Stepwise substitutions in a nanobody against a DUF4124 domain-containing protein

The target is a DUF4124 domain-containing protein from Massilia glaciei.

Target sequence: MKKMLLLCLISMSGFASAADYQCKVYCQSGTTTVTVKADSKEDAAAKVDQQGDQICKNDSKGSASKETMRPEQCSRN

Starting nanobody, numbered sequentially along the chain: QVQLQESGGGLVEAGGSLRLSCLGSGLLSSFNAVGWFRQAPGKEREFVASIFWGVELTNYADSVKGRFTISRDNAKNTVYLQMSSLKPEDTAVYYCAGLDYSGNYVWGQGTQVTVSS

The two are predicted to dock like this:
């Protein structure tokens, strides 16, 4: 019973639809806002962190550092 | 090295729309991101929009949010910039740029967009 319920929950989680999340990103060069498809604020923040510092690169020069995301920096559109 | 070719620029009245295309000589998915920059006469080149291939993350300059939409079509190896509600201030040469995983840009030759009042 518990094993069947756990397997069903895992399977149902795999079919969840993503939504657009708008995330505020703190870069060394300033603040920017990005949109990412995610299942939750937590997922959105993790995806922004996975993309890394290149999110903060808005010109042909140099690199910019990104602060680690917190979920409250993201909101569903 | 992948070469980028922009198309779709032209003359349009204020309030109008244009769609820019960026086609690669090789797979655009080899870039970490593809984006659009623009440069008006006598001004510095400025960021417009980008789309990252990994998690499909989009980013826009504040001046174009709500009016411009970046998208990709992997089957056509193309990135688009849909521009709507165009203003004379949007007049510029628009460049497609690929950001590789080393943090270097590859640039297209640019396409002129002119918005008349």
């Amino acid at each position: 019973m518990k094993k069947m319920l756990l397997l069903c929950l895992i399977s149902m989680s795999g079919f969840a639809s993503a939504a657009d999340y708008q995330c505020k990103v703190y870069c060394q060069s300033g603040t920017t806002t990005v949109t990412v498809k995610a299942d939750s604020k937590e997922d959105a923040a993790a995806k922004v962190d996975q993309q890394g510092d290149q999110i903060c690169k808005n010109d042909s020069k140099g690199s910019a550092s990104k602060e680690t995301m917190r979920p409250e920096q993201c909101s569903r559109n | 090295q992948v070469q980028l070719q922009e198309s779709g620029g032209g003359l349009v009245e204020a309030g109008g729309s244009l769609r820019l295309s960026c086609l690669g000589s090789g797979l655009l998915s080899s870039f970490n991101a593809v984006g659009w920059f623009r440069q008006a006469p006598g001004k510095e080149r400025e960021f417009v929009a980008s789309i990252f291939w990994g998690v499909e993350l989009t980013n826009y300059a504040d001046s174009v949010k709500g009016r411009f939409t970046i998208s990709r079509d992997n089957a056509k190896n193309t990135v688009y910039l849909q521009m709507s509600s165009l203003k004379p201030e949007d007049t510029a040469v628009y460049y497609c740029a690929g950001l590789d995983y080393s943090g270097n840009y590859v640039w297209g030759q640019g396409t002129q967009v002119t918005v008349s009042s």

Both the structures and the verdicts on binding described here are computed, the verdicts being read from modelled complexes and how well their interfaces score; nothing was measured.

Step 1 takes the starting nanobody as its baseline and makes two substitutions, N32T in CDR1 and Y105F in CDR3. N32 hydrogen-bonds to the target's Q51 and Q54. Y105 lies against the target's K57, D59 and S60, and its side chain hydrogen-bonds to the backbone of K57 and D59. Following N32T and Y105F, the binder is predicted to bind about as strongly as before, so the baseline stays as it was. T32 keeps both glutamine bonds, and F105 still rests on K57 and D59 without the hydroxyl's bonds. The retained ring probably preserves much of what the tyrosine offered.

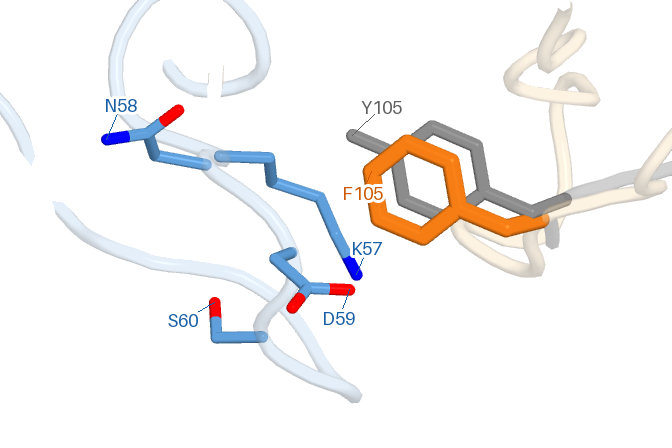
Y105F beside the target's K57, N58, D59 and S60, with the old side chain in gray, the new one in orange and the target's residues in blue. Dashes in these pictures mark polar contacts in a single prediction; the discussion ignores those that don't recur across predictions.

Step 2 pairs T58F in CDR2 with Y105V in CDR3. T58 sits where the binder's backbone pairs with the backbone of the target's T35, and Y105 has the contacts just described. When both are applied, contact with the target should weaken greatly, and the baseline is kept. The model finds no trustworthy placement for this variant, so its contacts can't be read. Valine has neither the ring nor the hydroxyl of Y105, which may contribute, but the two changes are not separated.

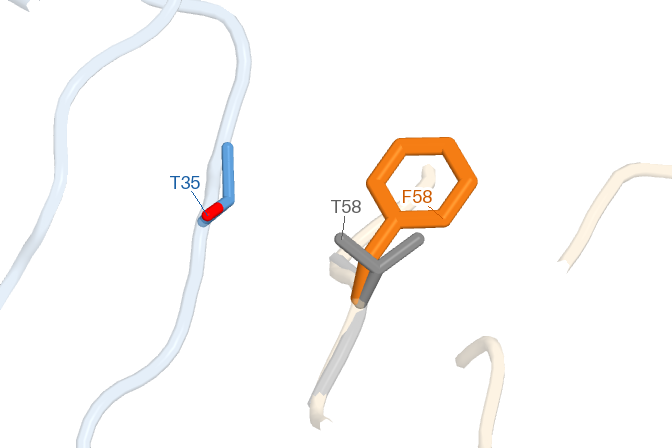
T58F near the target's T35, with the variant laid onto the earlier design's pose.

Step 3 changes two CDR2 residues, L57N and N59S. L57 rests on the target's V34, V48 and I55, a greasy patch, while N59 hydrogen-bonds to T32 and touches V34. The binder with this pair is predicted to underperform the baseline by a wide margin, and it is not carried forward. Again there is no dependable pose to inspect. A polar amide is a poor match for the patch under L57, which is a plausible reason, though N59S may share the blame.

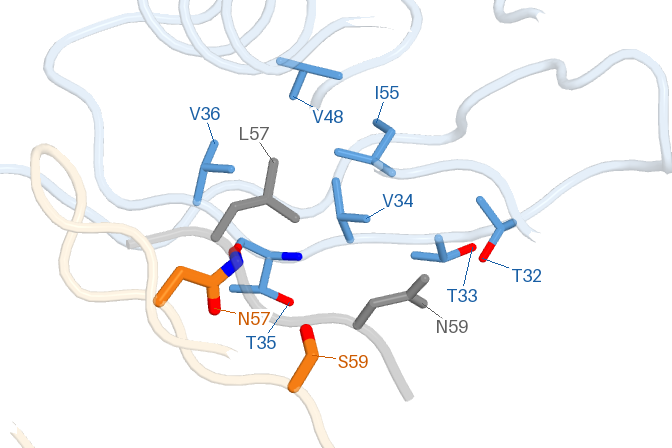
L57N and N59S near the target's T32, T33, V34, T35, V36, V48 and I55.

Step 4 is a single substitution in CDR2, G54S. G54 has no side chain to offer and only grazes the target's Q51. As long as G54S is included, the binder is expected to outbind the baseline, and S54 joins it. The serine now hydrogen-bonds to Q51, while framework residue F37 loses its contact with the target's D59. The added hydroxyl gives Q51 a polar partner, which may be part of the gain.

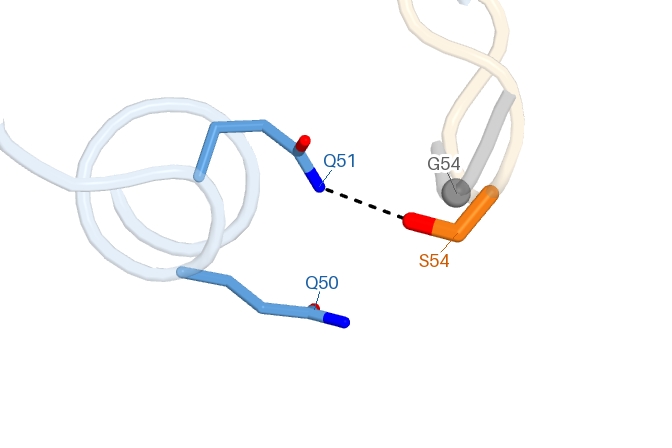
G54S near the target's Q50 and Q51.

Step 5 makes three substitutions: A33S in CDR1, and W53L and S54K in CDR2. Neither A33 nor W53 has a steady contact with the target, and S54 holds the hydrogen bond to Q51. Within the binder, the three changes together are computed to increase affinity for the target, so S33, L53 and K54 all enter the baseline. The contacts don't explain this. S33 and L53 still lack steady contacts, and K54 only skims Q51, so the serine's hydrogen bond is evidently not essential to the prediction.

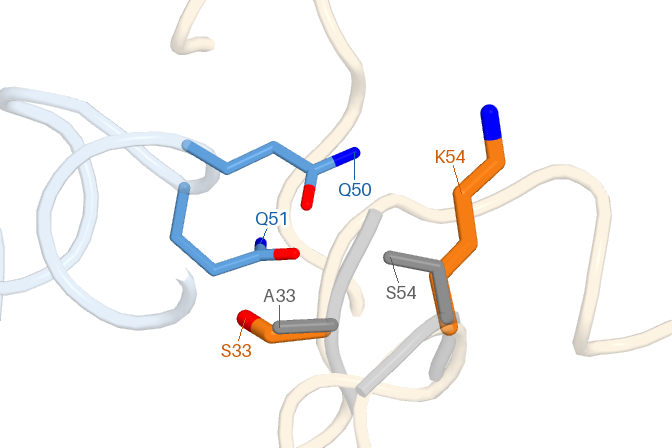
S54K and A33S, with the target's Q50 and Q51.

Step 6 is L99K alone, in CDR3. L99 lies across the target's Q54 and K57. Following L99K, the binder is predicted to bind far more weakly, and the baseline stands. K99 still touches Q54 and its side chain hydrogen-bonds to the backbone of K57, but the neighboring D100 loses its backbone hydrogen bond to Q54. Bringing a second positive charge up to K57 is the likely problem, and the new hydrogen bond doesn't make up for it.

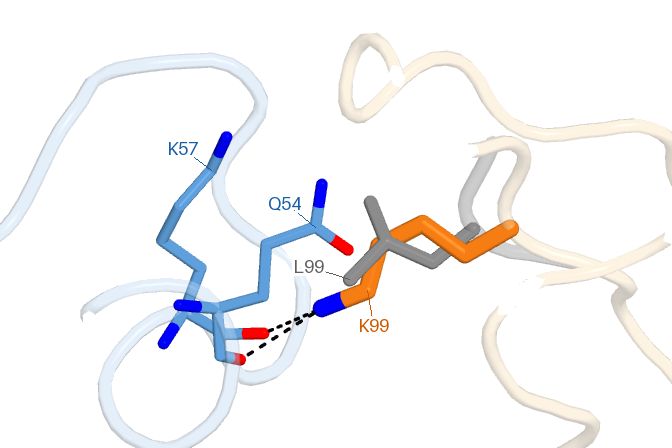
L99K near the target's Q54 and K57.

Step 7 combines D100E and Y105P, both in CDR3. D100 reaches the target's Q54 through its backbone, and Y105 lies on K57 while hydrogen-bonding to that residue's backbone. When the two are applied, contact with the target should weaken, and neither is kept. E100 retains the backbone bond to Q54, but P105 has no steady contact at all. Proline lacks the tyrosine's ring and hydroxyl, so the loss at 105 probably matters, though D100E is not ruled out.

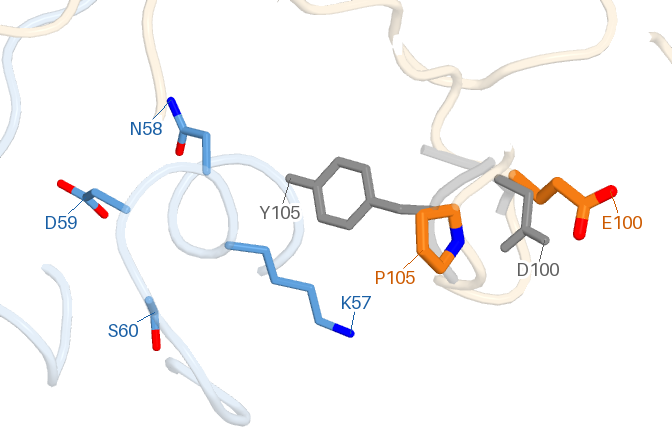
Y105P and D100E near the target's K57, N58, D59 and S60.

Step 8 brings together F31I in CDR1, V55D in CDR2 and G103N in CDR3. F31 makes no steady contact, V55 rests on the target's Q51, and G103 comes only marginally close to Q54 and K57. The binder with these three is predicted to match the baseline, which therefore does not change. D55 hydrogen-bonds to Q51, and N103 hydrogen-bonds to Q54 and lies against K57, but Y101 loses its backbone bond to Q54. The new polar contacts may simply be offset by losses.

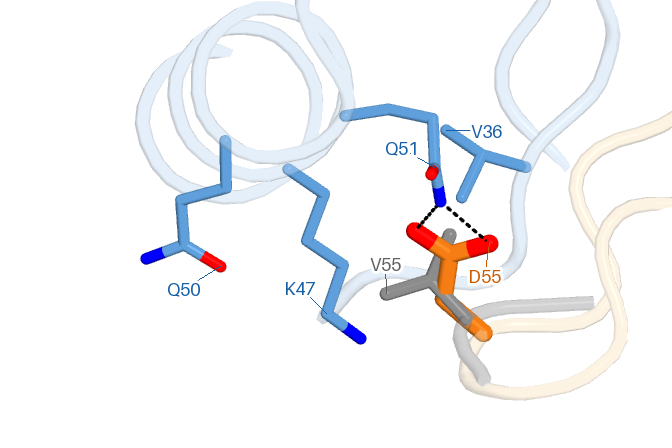
V55D near the target's V36, K47, Q50 and Q51.

Step 9 pairs L57F in CDR2 with S102E in CDR3. L57 now covers the target's V34, V36, V48 and I55, while S102 has only a marginal contact with Q54. As long as both are included, the binder is expected to fall far short of the baseline, and they are dropped. No reliable pose emerges. Phenylalanine is greasy enough for the patch but larger than leucine, so it may fit poorly; S102E could equally be involved.

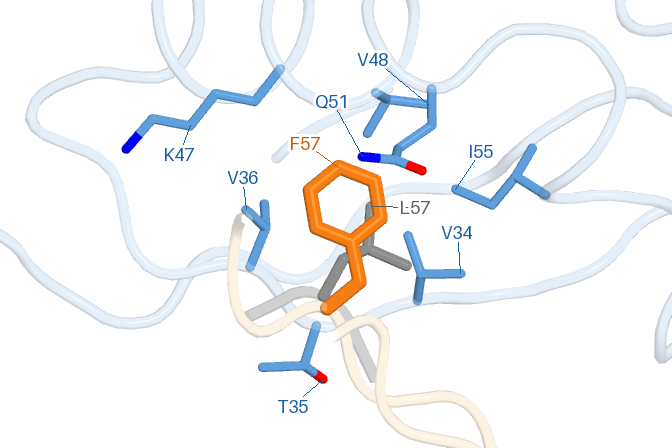
L57F near the target's V34, T35, V36, K47, V48, Q51 and I55.

Step 10 joins N59I in CDR2 to G103N in CDR3. N59 hydrogen-bonds to the target's T32 and touches V34, and G103 has its slight contact with Q54 and K57. Within the binder, this pair is predicted to increase affinity for the target, and I59 and N103 join the baseline. I59 gives up the bond to T32 but rests on V34 and I55, while N103 bonds to Q54 and lies against K57. L57 loses I55, and Y101 loses its backbone bond to Q54. A greasy side chain suits V34 and I55, which may help, but the pair's gain can't be divided between them.

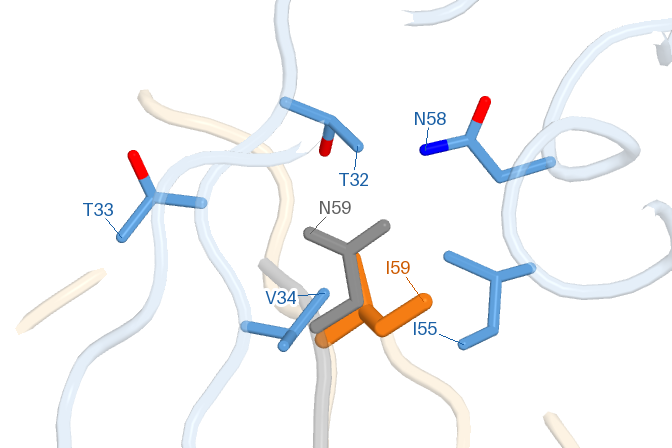
N59I near the target's T32, T33, V34, I55 and N58.

Step 11 makes two CDR3 substitutions, L99F and N103D. L99 lies on the target's Q54 and K57, and N103 hydrogen-bonds to Q54 while resting on K57. Following L99F and N103D, the binder is predicted to bind about as strongly as before, and the baseline is unchanged. F99 keeps both of the leucine's contacts. D103 keeps the bond to Q54 and forms a salt bridge with K57, but Y105 no longer rests on K57, a loss that may cancel the benefit of the added charge pairing.

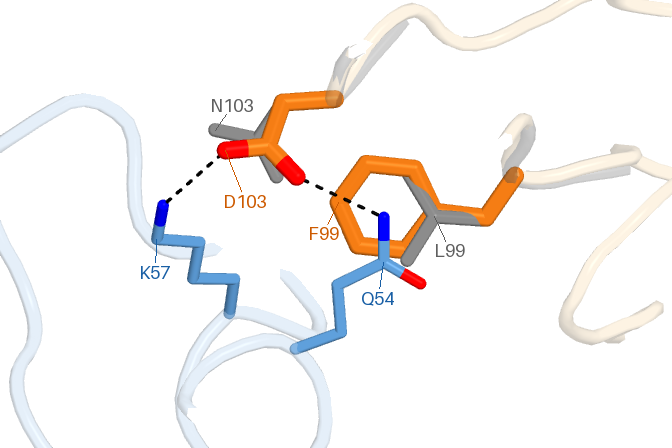
N103D and L99F near the target's Q54 and K57.

Step 12 combines E56N in CDR2 with D100N and Y105D in CDR3. E56 has only slight contact with the target's T35, V36 and K37. D100 makes its backbone bond to Q54, and Y105 both covers K57 and bonds to its backbone. When all three are applied, contact with the target should weaken, and the baseline is retained. N56 still skims T35 and V36, but N100 and D105 have no steady contacts. L99 also loses Q54 and K57, and N103 its bond to Q54, while N32 gains contact with Q54 and L57 with I55. Aspartate has no ring to cover K57, one probable cause among three changes.

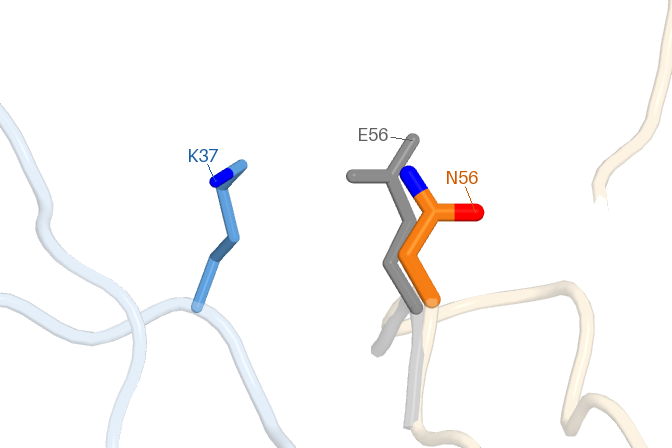
E56N near the target's K37.

Step 13 changes F52L and L57I in CDR2 and N103D in CDR3. F52 spans the target's Q51, Q54 and I55, L57 covers V34, V36 and V48, and N103 bonds to Q54 and touches K57. The binder with these changes is predicted to underperform the baseline badly, and none is kept. L52 reaches only Q51, and D103 keeps K57 but not the bond to Q54. I57 actually touches more, adding Q51 and I55. N32, F47 and S50 gain contacts with Q54, D59 and N58 respectively, but L99 and D100 lose Q54, and Y105 no longer rests on K57. Leucine's smaller surface at 52 is a possible reason, not an isolated one.

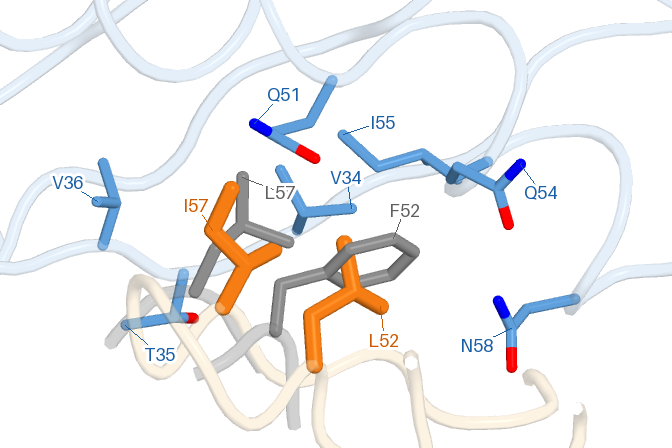
L57I and F52L near the target's V34, T35, V36, Q51, Q54, I55 and N58.

Step 14 applies V55Y and L57N in CDR2 with L99R in CDR3. V55 rests on the target's K47 and Q51, L57 on V34, V36 and V48, and L99 on Q54 and K57. As long as these are included, the binder is expected to trail the baseline by a large margin, so it stays put. The model offers no pose worth interpreting. Arginine would set positive charge near K57, and asparagine would set a polar group against the valines; either could hurt, and V55Y is not cleared.

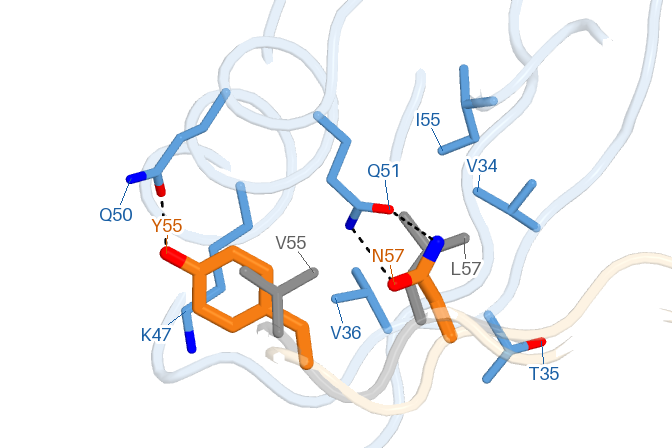
L57N and V55Y near the target's V34, T35, V36, K47, Q50, Q51 and I55.

Step 15 combines N32D in CDR1 with L99P and Y105F in CDR3. N32 hydrogen-bonds to the target's Q54, L99 lies on Q54 and K57, and Y105 covers K57 and bonds to its backbone. Within the binder, the three changes are predicted to decrease affinity for the target sharply, and the baseline persists. None of the new residues keeps a steady contact, and D100 and N103 lose theirs as well. Since F105 was tolerated in step 1, D32 or P99 may be more to blame, but the contacts don't say which.

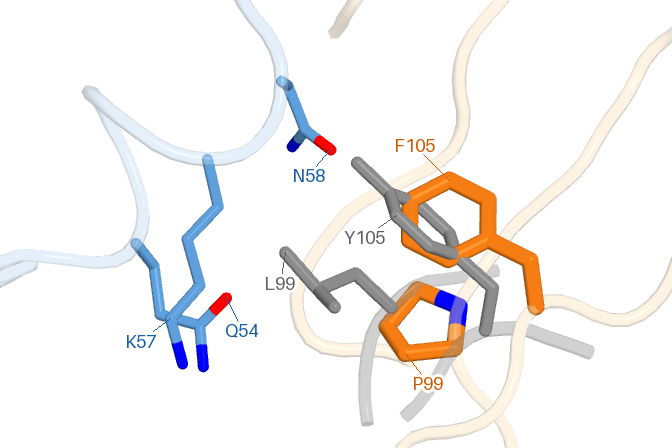
Y105F and L99P near the target's Q54, K57 and N58.

Step 16 puts V55P in CDR2 together with D100E and Y105L in CDR3. V55 touches the target's K47 and Q51, D100 bonds to Q54 through its backbone, and Y105 holds K57. Following these substitutions, the binder is predicted to bind far more weakly, and they are set aside. P55 touches K47 and Q50 and gains a backbone bond to Q51, as does K54, and L57 regains I55. But E100 only skims Q54, L105 has no steady contact, and L99 loses K57. Leucine is greasy but has no aromatic ring, which may be why it fails to replace Y105.

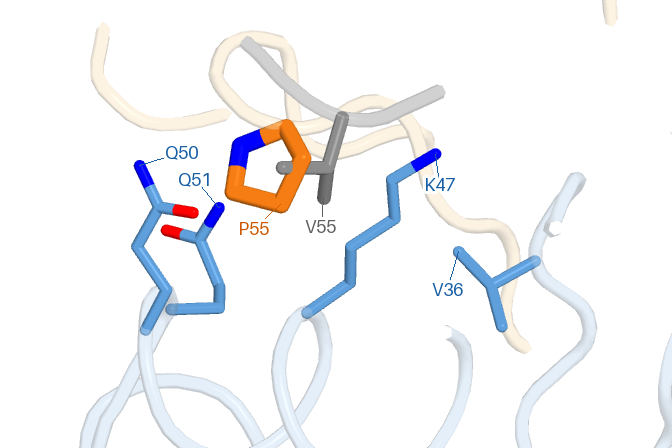
V55P near the target's V36, K47, Q50 and Q51.

Step 17 pairs N32I in CDR1 with N103G in CDR3. Both asparagines hydrogen-bond to the target's Q54, and N103 also rests on K57. When the pair is applied, contact with the target should weaken, and the baseline is unaltered. I32 merely touches Q54, and G103 bonds to K57 through its backbone. Y105 gains a bond to N58, but D100 loses its backbone bond to Q54. Neither new side chain can hydrogen-bond, so Q54 loses polar partners, a likely contributor.

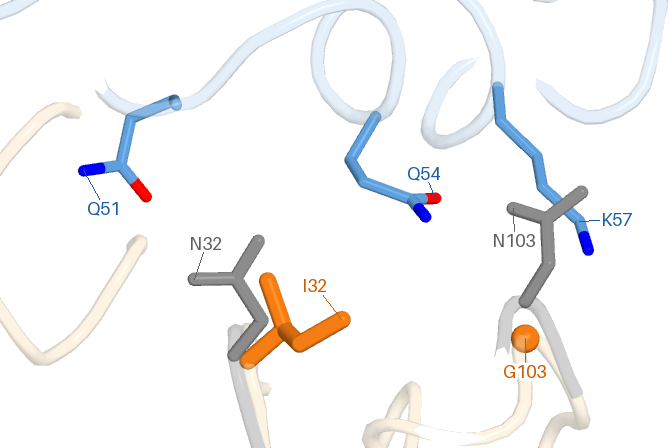
N103G and N32I near the target's Q51, Q54 and K57.

Step 18 makes N103F and Y105I, both in CDR3. N103 bonds to the target's Q54 and lies on K57, and Y105 covers K57 and bonds to its backbone. The binder with both is predicted to fall well behind the baseline, and neither is adopted. F103 still touches Q54 and K57, while I105 touches only S60. Both replacements give up side-chain hydrogen bonds, which probably costs more than the greasy contact returns.

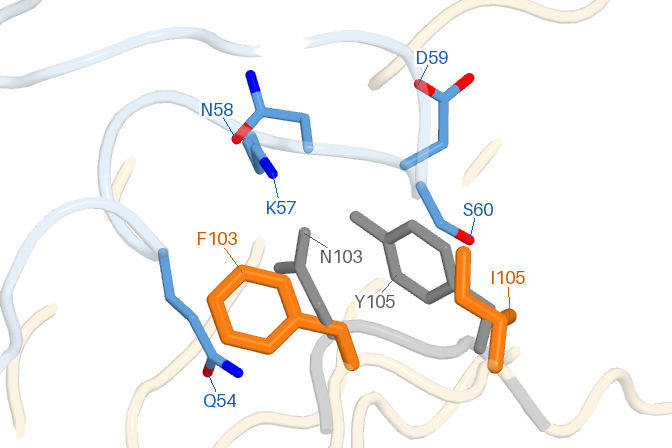
N103F and Y105I near the target's Q54, K57, N58, D59 and S60.

The best design is therefore the baseline left by step 10, which differs from the starting nanobody by A33S, W53L, G54K, N59I and G103N. It is predicted to bind much more strongly than the start.

Final sequence: QVQLQESGGGLVEAGGSLRLSCLGSGLLSSFNSVGWFRQAPGKEREFVASIFLKVELTIYADSVKGRFTISRDNAKNTVYLQMSSLKPEDTAVYYCAGLDYSNNYVWGQGTQVTVSS

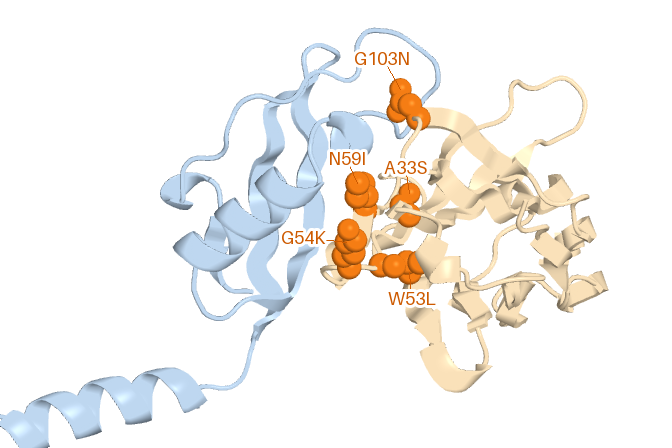
The whole final complex, with the target in pale blue, the binder in pale orange and the side chains that differ from the start as orange spheres.

What the predictions favor is a binder that treats this target as two surfaces. The first is the greasy patch of V34, V36, V48 and I55, met by CDR2. Leucine at 57 is the side chain to keep: asparagine, phenylalanine and isoleucine all appear only in much weaker variants, though always with other changes. Isoleucine at 59 suits the edge of the patch, F52 spans Q51, Q54 and I55, and T58 marks a backbone pairing with T35 that is best left undisturbed.

The second surface is polar, centered on Q54 and K57 and met mainly by CDR3. Position 99 needs an uncharged, greasy side chain; leucine serves, and phenylalanine held level alongside N103D. Lysine there is the clearest thing to avoid, since it was tried alone and cost a great deal. Position 103 favors a side chain that can hydrogen-bond to Q54. Asparagine is the safest choice, while aspartate held level once and sat in a much weaker variant once. At 105 an aromatic ring over K57 looks important: tyrosine is best supported, phenylalanine has a mixed record, and valine, proline, aspartate, leucine and isoleucine all came with losses. At 32, a small polar residue such as asparagine or threonine can bond to Q54.

Some lessons stay open. D100 works through its backbone, yet its replacements appear only in weaker combinations. At 55, valine is a sound default, and aspartate was tolerated in company. Serine at 54 helped by itself, and lysine arrived with a further gain, but the contacts don't show why, nor what S33 and L53 contribute.